# Shaping a minibinder against DsrC

An isoleucine lies at the heart of this site on DsrC, a sulfur relay protein from Polaribacter. It sits in a strand beside a helix, offering its backbone for hydrogen bonds and its side chain for packing. The starting design, an 82-residue minibinder, pairs its fourth strand with that strand and lays its first helix against the neighboring helix.

Target sequence: MKEQLQKTDELTIQLNDEGYLTNFEQWTIEVGELIAEKHDIELTATHWDILSWIQEQFKAKKELTLEGIIETGIATTKDLEELFTKKPLKISTKIAGIPMPKNRL

Starting design: SREEFRIFLKMVEEAESRPPKDEKEFKEIVREIAKSFGYEAKEERIYLVVDLGEFVAAFFVEGGKPMYKFQSKKELEKLLNQ

Modelled complex:
């Protein structure tokens, strides 16, 4: 698994005006770590379990919801706010590299 | 490099805190932000480009919305030559 900024002569990372990656293909683990760092979040194994689940839902074209995360048993609602702060679905999707959903606003 | 990406993300955060009325104001804001980080933004077509070293930060408006790119200098050449 490549966990660094690879292909430096062809690298492009693009963000929209709300800080979301415009294309999931740009995402790497290092990109996710640096976005989390901007939000003052140190990614633990529990964070990664949630982020991985979020990415799997996105790849399967399934809707992302807080209820869905809770049903995995990885974290409670309270745990999510401690892990990802006040807006845990929004912050976790940014860190996971998921493009902005059209009706999230 | 990792440090250049951190600088890029900080510039984006600052730009997000200052929503512009139009593209002209956006470019003025970006120039101020670049200067505050010790850089100078260079206008290339529709882009404001900041040379971070290995990579560049490019700032532009698409569909009426600010966009932010972190990219290699090779990718910048493709962007300018399309």
């Amino acid at each position: 698994m490549k966990e660094q900024l690879q292909k430096t002569d062809e690298l492009t990372i693009q963000l929209n005006d709300e800080g979301y990656l415009t294309n999931f293909e740009q995402w790497t683990i290092e990109v996710g770590e640096l976005i989390a760092e901007k939000h003052d979040i140190e990614l633990t194994a529990t964070h990664w379990d949630i982020l991985s689940w979020i990415q799997e839902q996105f790849k399967a074209k399934k809707e992302l919801t807080l209820e869905g995360i809770i049903e995995t048993g990885i974290a409670t609602t309270k745990d999510l706010e401690e892990l990802f702060t006040k807006k845990p679905l929004k912050i976790s999707t940014k860190i996971a590299g998921i493009p902005m959903p059209k009706n999230r606003l | 490099s990792r440090e250049e990406f951190r600088i890029f993300l900080k510039m984006v955060e600052e730009a997000e805190s200052r929503p512009p009325k139009d593209e002209k104001e956006f470019k003025e804001i970006v120039r101020e932000i670049a200067k505050s980080f010790g850089y100078e933004a260079k206008e290339e077509r529709i882009y404001l480009v900041v040379d971070l070293g290995e990579f560049v930060a490019a700032f532009f408006v698409e569909g009426g919305k600010p966009m932010y790119k972190f990219q290699s200098k090779k990718e910048l050449e493709k962007l300018l030559n399309q």

All structures and effects described here are model predictions, untested by experiment. Each mutant is compared with the working design, the best so far, and its mutations carry forward only where stated.

## The edge of the site

E54D shortens binder Glu54, a loop residue with no stable target contact. According to the structural model, this decreases binding. Asp54 also stays out of contact, so the interface offers no explanation.

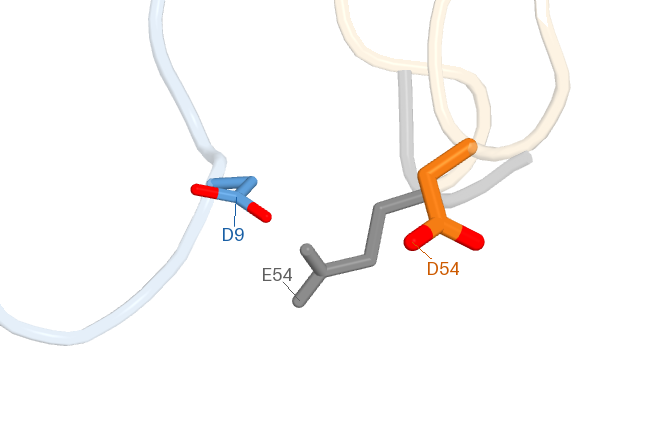
E54D near target Asp9, with the old side chain gray, the new one orange and target residues blue. In every panel, a dashed line is a polar contact in that particular model; some don't hold up in repeat predictions, and the text doesn't count them.

E75N replaces Glu75, which rests on target Glu10 from the binder's third helix. Our model suggests that this hinders recognition. Asn75 hydrogen-bonds to the backbone of target Asp9, but binder Ser72 loses its backbone bond to target Leu11, possibly a poor exchange.

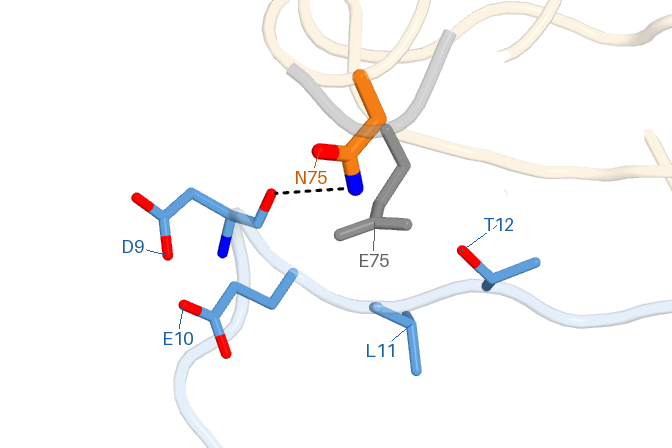
E75N beside target Asp9, Glu10, Leu11 and Thr12.

## The facing helices

R6K changes Arg6 in the binder's first helix, which touches target Leu34 and forms a salt bridge with target Glu37. The predicted verdict is strongly destabilizing for binding. The mutant cannot be placed reliably on the target. Since lysine keeps the charge, arginine's reach or broad guanidinium group may be what matters.

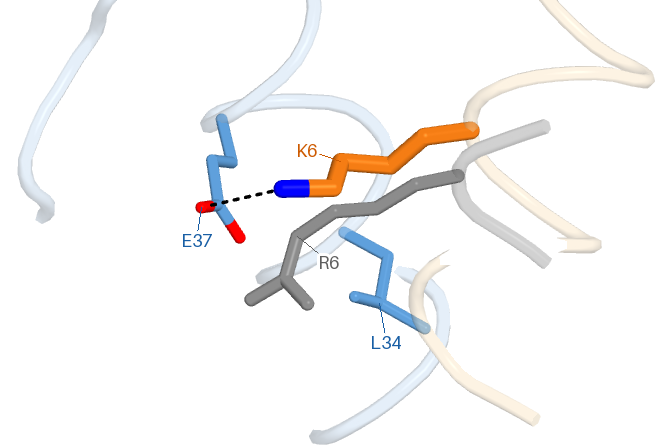
R6K with target Leu34 and Glu37.

## The paired strands

F70L is combined with E75N. Binder Phe70 lies against target Leu11 and the central Ile13, while binder Glu75 touches target Glu10. In the structural model, the pair greatly decreases binding. Leu70 makes backbone bonds to target Thr12 and Ile13 but lacks the ring's packing, and Asn75 hydrogen-bonds to Glu10. Lost packing is a plausible cause, though this mutant cannot separate the mutations.

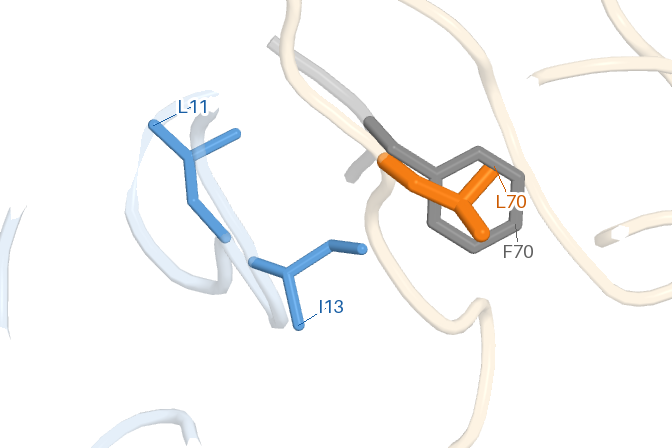
F70L with target Leu11 and Ile13.

K69L replaces binder Lys69, which lies across target Thr12 and Gln14. Our model suggests that it enhances recognition, and it joins the working design. Leu69 keeps the Gln14 contact, and binder Gln71 gains a hydrogen bond to Thr12. An uncharged side chain may better suit this neutral stretch of strand.

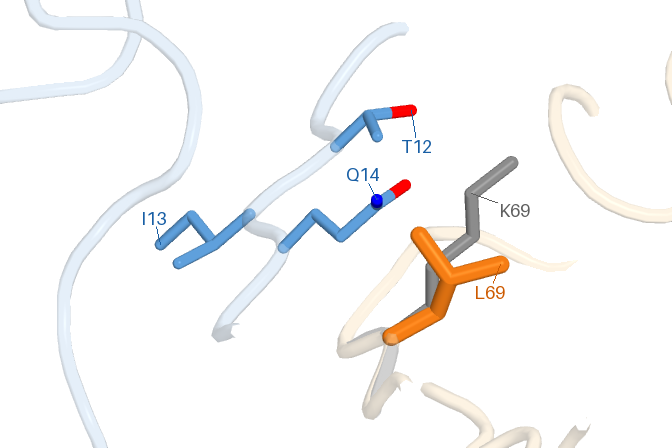
K69L opposite target Thr12, Ile13 and Gln14.

F70L now appears alone, removing the binder ring that covers target Leu11 and Ile13. The change is computed to be strongly destabilizing for binding. Leu70 retains the backbone bond to Ile13 but packs against neither residue, suggesting that leucine is too small to cover this hydrophobic patch.

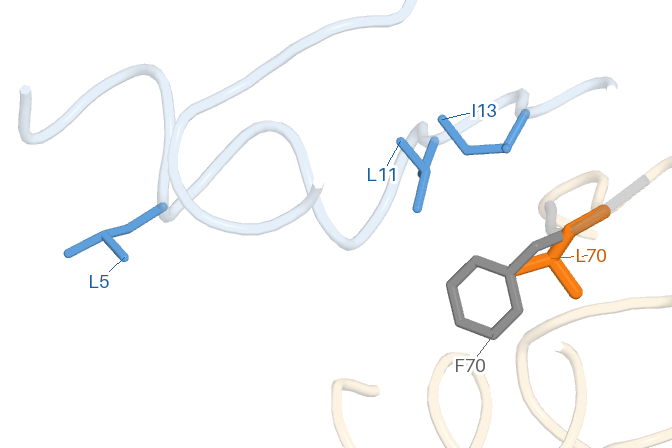
F70L among target Leu5, Leu11 and Ile13.

Q71R alters binder Gln71, which touches and hydrogen-bonds to target Thr12. According to the model, binding falls sharply. Arg71 preserves both interactions, yet binder Arg6, Leu9 and Phe70 lose packing against target Glu37, Ile35 and Leu11, respectively. The longer, charged side chain may shift how the whole binder sits.

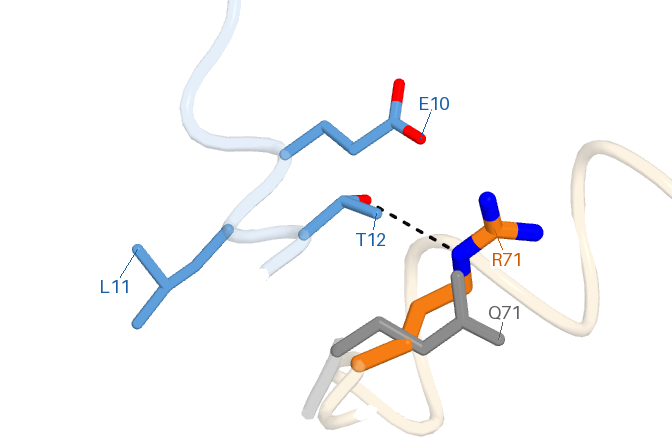
Q71R with target Glu10, Leu11 and Thr12.

## Around the acidic loop

E75R reverses the charge of binder Glu75, next to target Glu10. Our model suggests that this hinders recognition. Arg75 only grazes the target from Asp9 to Thr12, and binder Gln71 loses its hydrogen bond to Thr12. No salt bridge forms, so an opposite charge apparently needs suitable geometry to help.

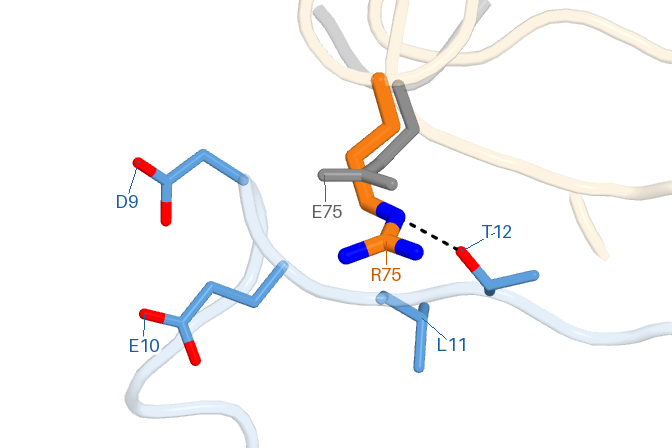
E75R near target Asp9, Glu10, Leu11 and Thr12.

E54D returns, now alongside Leu69, with binder Glu54 still lacking a steady partner. The predicted verdict is stabilizing for binding, and the working design takes it up. Asp54 makes no lasting contact either, leaving the gain unexplained. The same mutation can fare differently in different backgrounds.

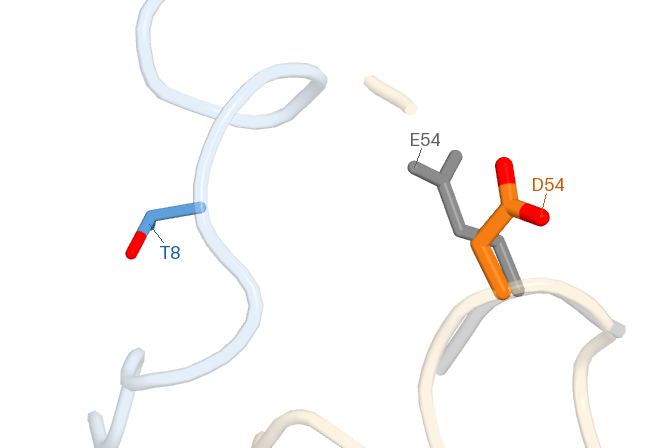
E54D near target Thr8.

Q71V removes the amide of binder Gln71, the hydrogen-bonding partner of target Thr12. The structural model indicates decreased binding. Val71 still touches Thr12, but its side chain cannot hydrogen-bond, which probably accounts for the cost.

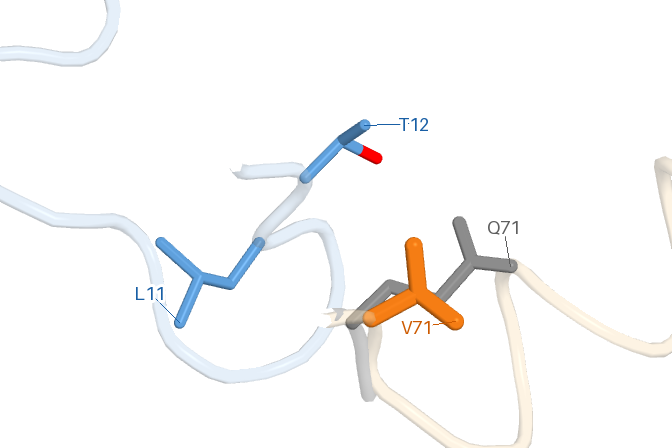
Q71V beside target Leu11 and Thr12.

F55S strips the ring from Phe55, a binder loop residue nestled against target Leu5 and Leu11. Our model suggests poorer recognition. Ser55 finds no steady contact, while binder Phe5 loses its packing with target Leu5, as does binder Phe70 with target Ile13. These rings seem to support one another as a hydrophobic cluster.

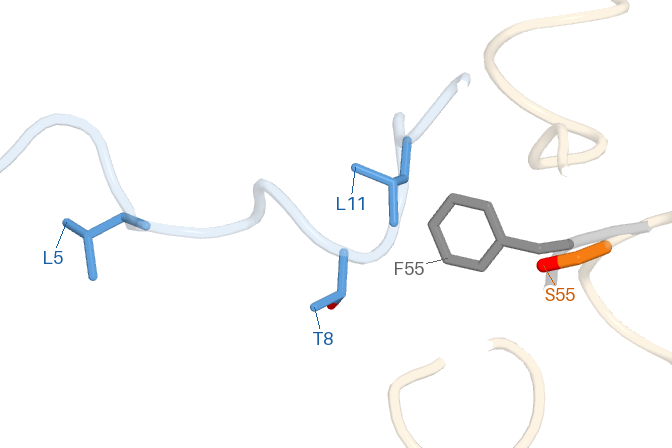
F55S with target Leu5, Thr8 and Leu11.

## The hydrophobic center and its borders

L9Y and S72H come together. Binder Leu9, in the first helix, meets target Leu34 and Ile35, and binder Ser72, just past the fourth strand, bonds to the backbone of target Asp9 and Leu11. The pair is predicted to be strongly destabilizing for binding. Tyr9 touches target Leu15, Ile35 and Lys38 but leaves Leu34, while His72 touches Asp9 without either hydrogen bond. Crowding, lost bonds or both could be responsible.

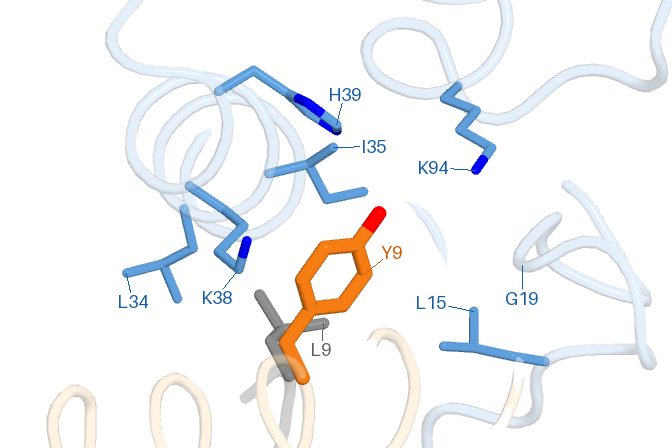
L9Y amid target residues including Leu15, Leu34, Ile35 and Lys38.

F70M and K74N replace binder Phe70, over target Leu11 and Ile13, and binder Lys74, now salt-bridged to target Asp9. According to the structural model, binding decreases greatly. Met70 keeps only the backbone bond to Ile13, Asn74 has no steady partner, and binder Pro66 loses its backbone bond to target Asp17. The missing packing echoes F70L, although either mutation may contribute.

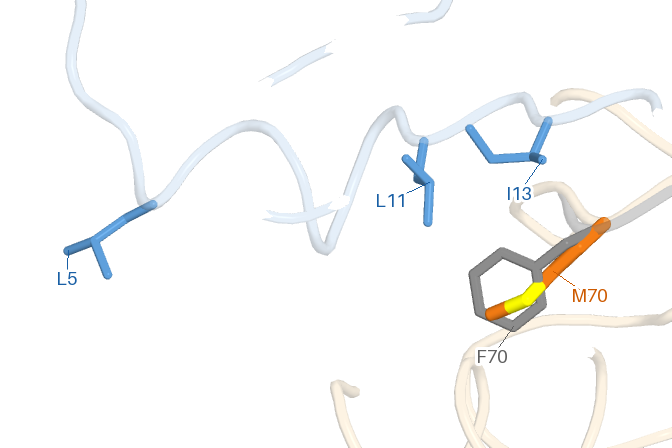
F70M with target Leu5, Leu11 and Ile13.

S72W puts a large ring in place of binder Ser72, which bonds to the backbone of target Asp9 and Leu11. Our model suggests that this hinders recognition. Trp72 loses both bonds and leans on target Lys7 instead, probably because it cannot tuck as closely against the loop.

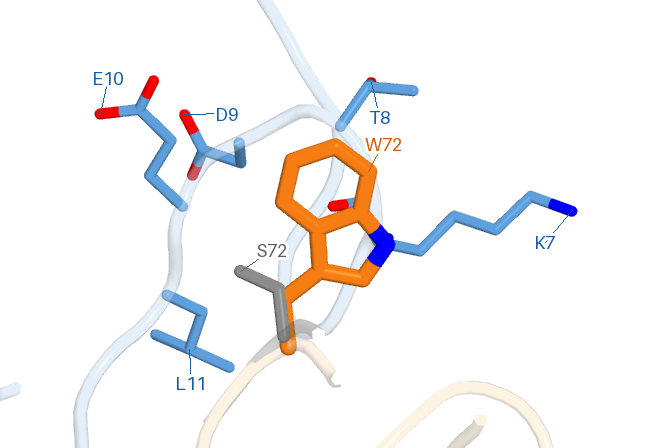
S72W along the target segment from Lys7 to Leu11.

## The binder's sheet and first helix

A57V and L69N change binder Ala57, a third-strand residue without steady target contact, and binder Leu69, which touches target Gln14. The computed verdict is stabilizing for binding, and both enter the working design. Asn69 adds a hydrogen bond to Gln14, while Val57 stays out of contact. Binder Leu9, Met67 and Glu75 gain packing against target Lys38, Gln14 and Leu11, respectively. The amide pairing may help, but so might valine's preference for strands, and neither is tested alone.

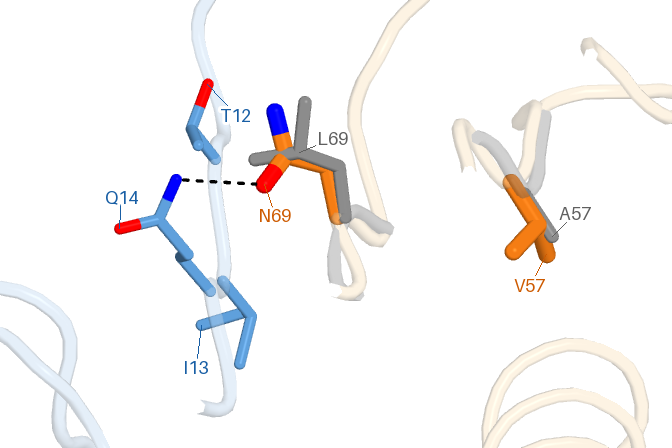
L69N and A57V with target Thr12, Ile13 and Gln14.

R2E is paired with F55Y. Binder Arg2 touches target Leu34 and forms salt bridges with target Glu30 and Glu33, while binder Phe55 covers target Leu5, Thr8 and Leu11. The model predicts a large decrease in binding. Glu2 keeps only Leu34, and Tyr55 loses Leu5. Placing an acid beside acids is a likely cause, although the tyrosine's share is unknown.

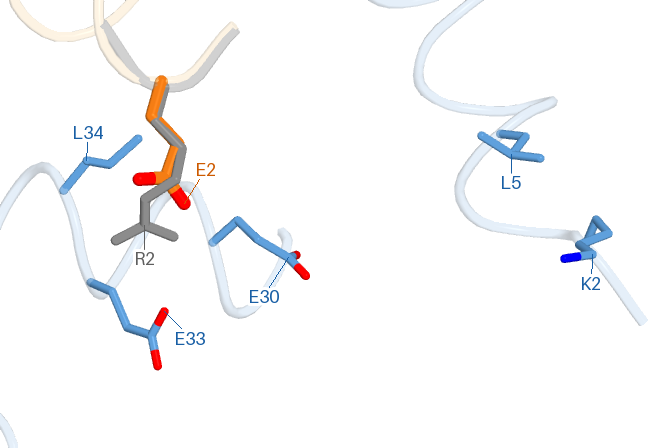
R2E with target residues including Glu30, Glu33 and Leu34.

## The whole interface

The best design carries E54D, A57V and K69N, the last reached by way of leucine. It is predicted to bind far better than the starting design, with a confidently modelled interface.

Final design: SREEFRIFLKMVEEAESRPPKDEKEFKEIVREIAKSFGYEAKEERIYLVVDLGDFVVAFFVEGGKPMYNFQSKKELEKLLNQ

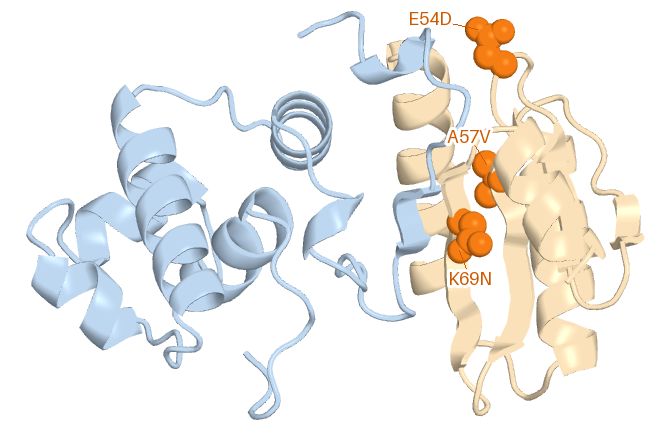
The final complex, with the target pale blue, the binder pale orange and side chains that differ from the start as orange spheres.

The predictions favor a binder that pairs its backbone with target Leu11, Ile13, Leu15 and Asp17 and covers the adjacent hydrophobic surface. Phenylalanines at binder positions 55 and 70 suit that surface, alongside Phe5 and Leu9. Arginines at binder positions 2 and 6 complement the glutamates of the target helix.

Along the binder's pairing strand and just beyond it, the model prefers uncharged side chains: Asn69 facing target Gln14 (tested only with Val57), Gln71 facing target Thr12, and a small Ser72 against the target loop. It disfavors replacing the binder's ring at 70, serine at 55, lysine at 6, arginine or valine at 71, bulk at 72, asparagine or arginine at 75, and probably an acid at 2.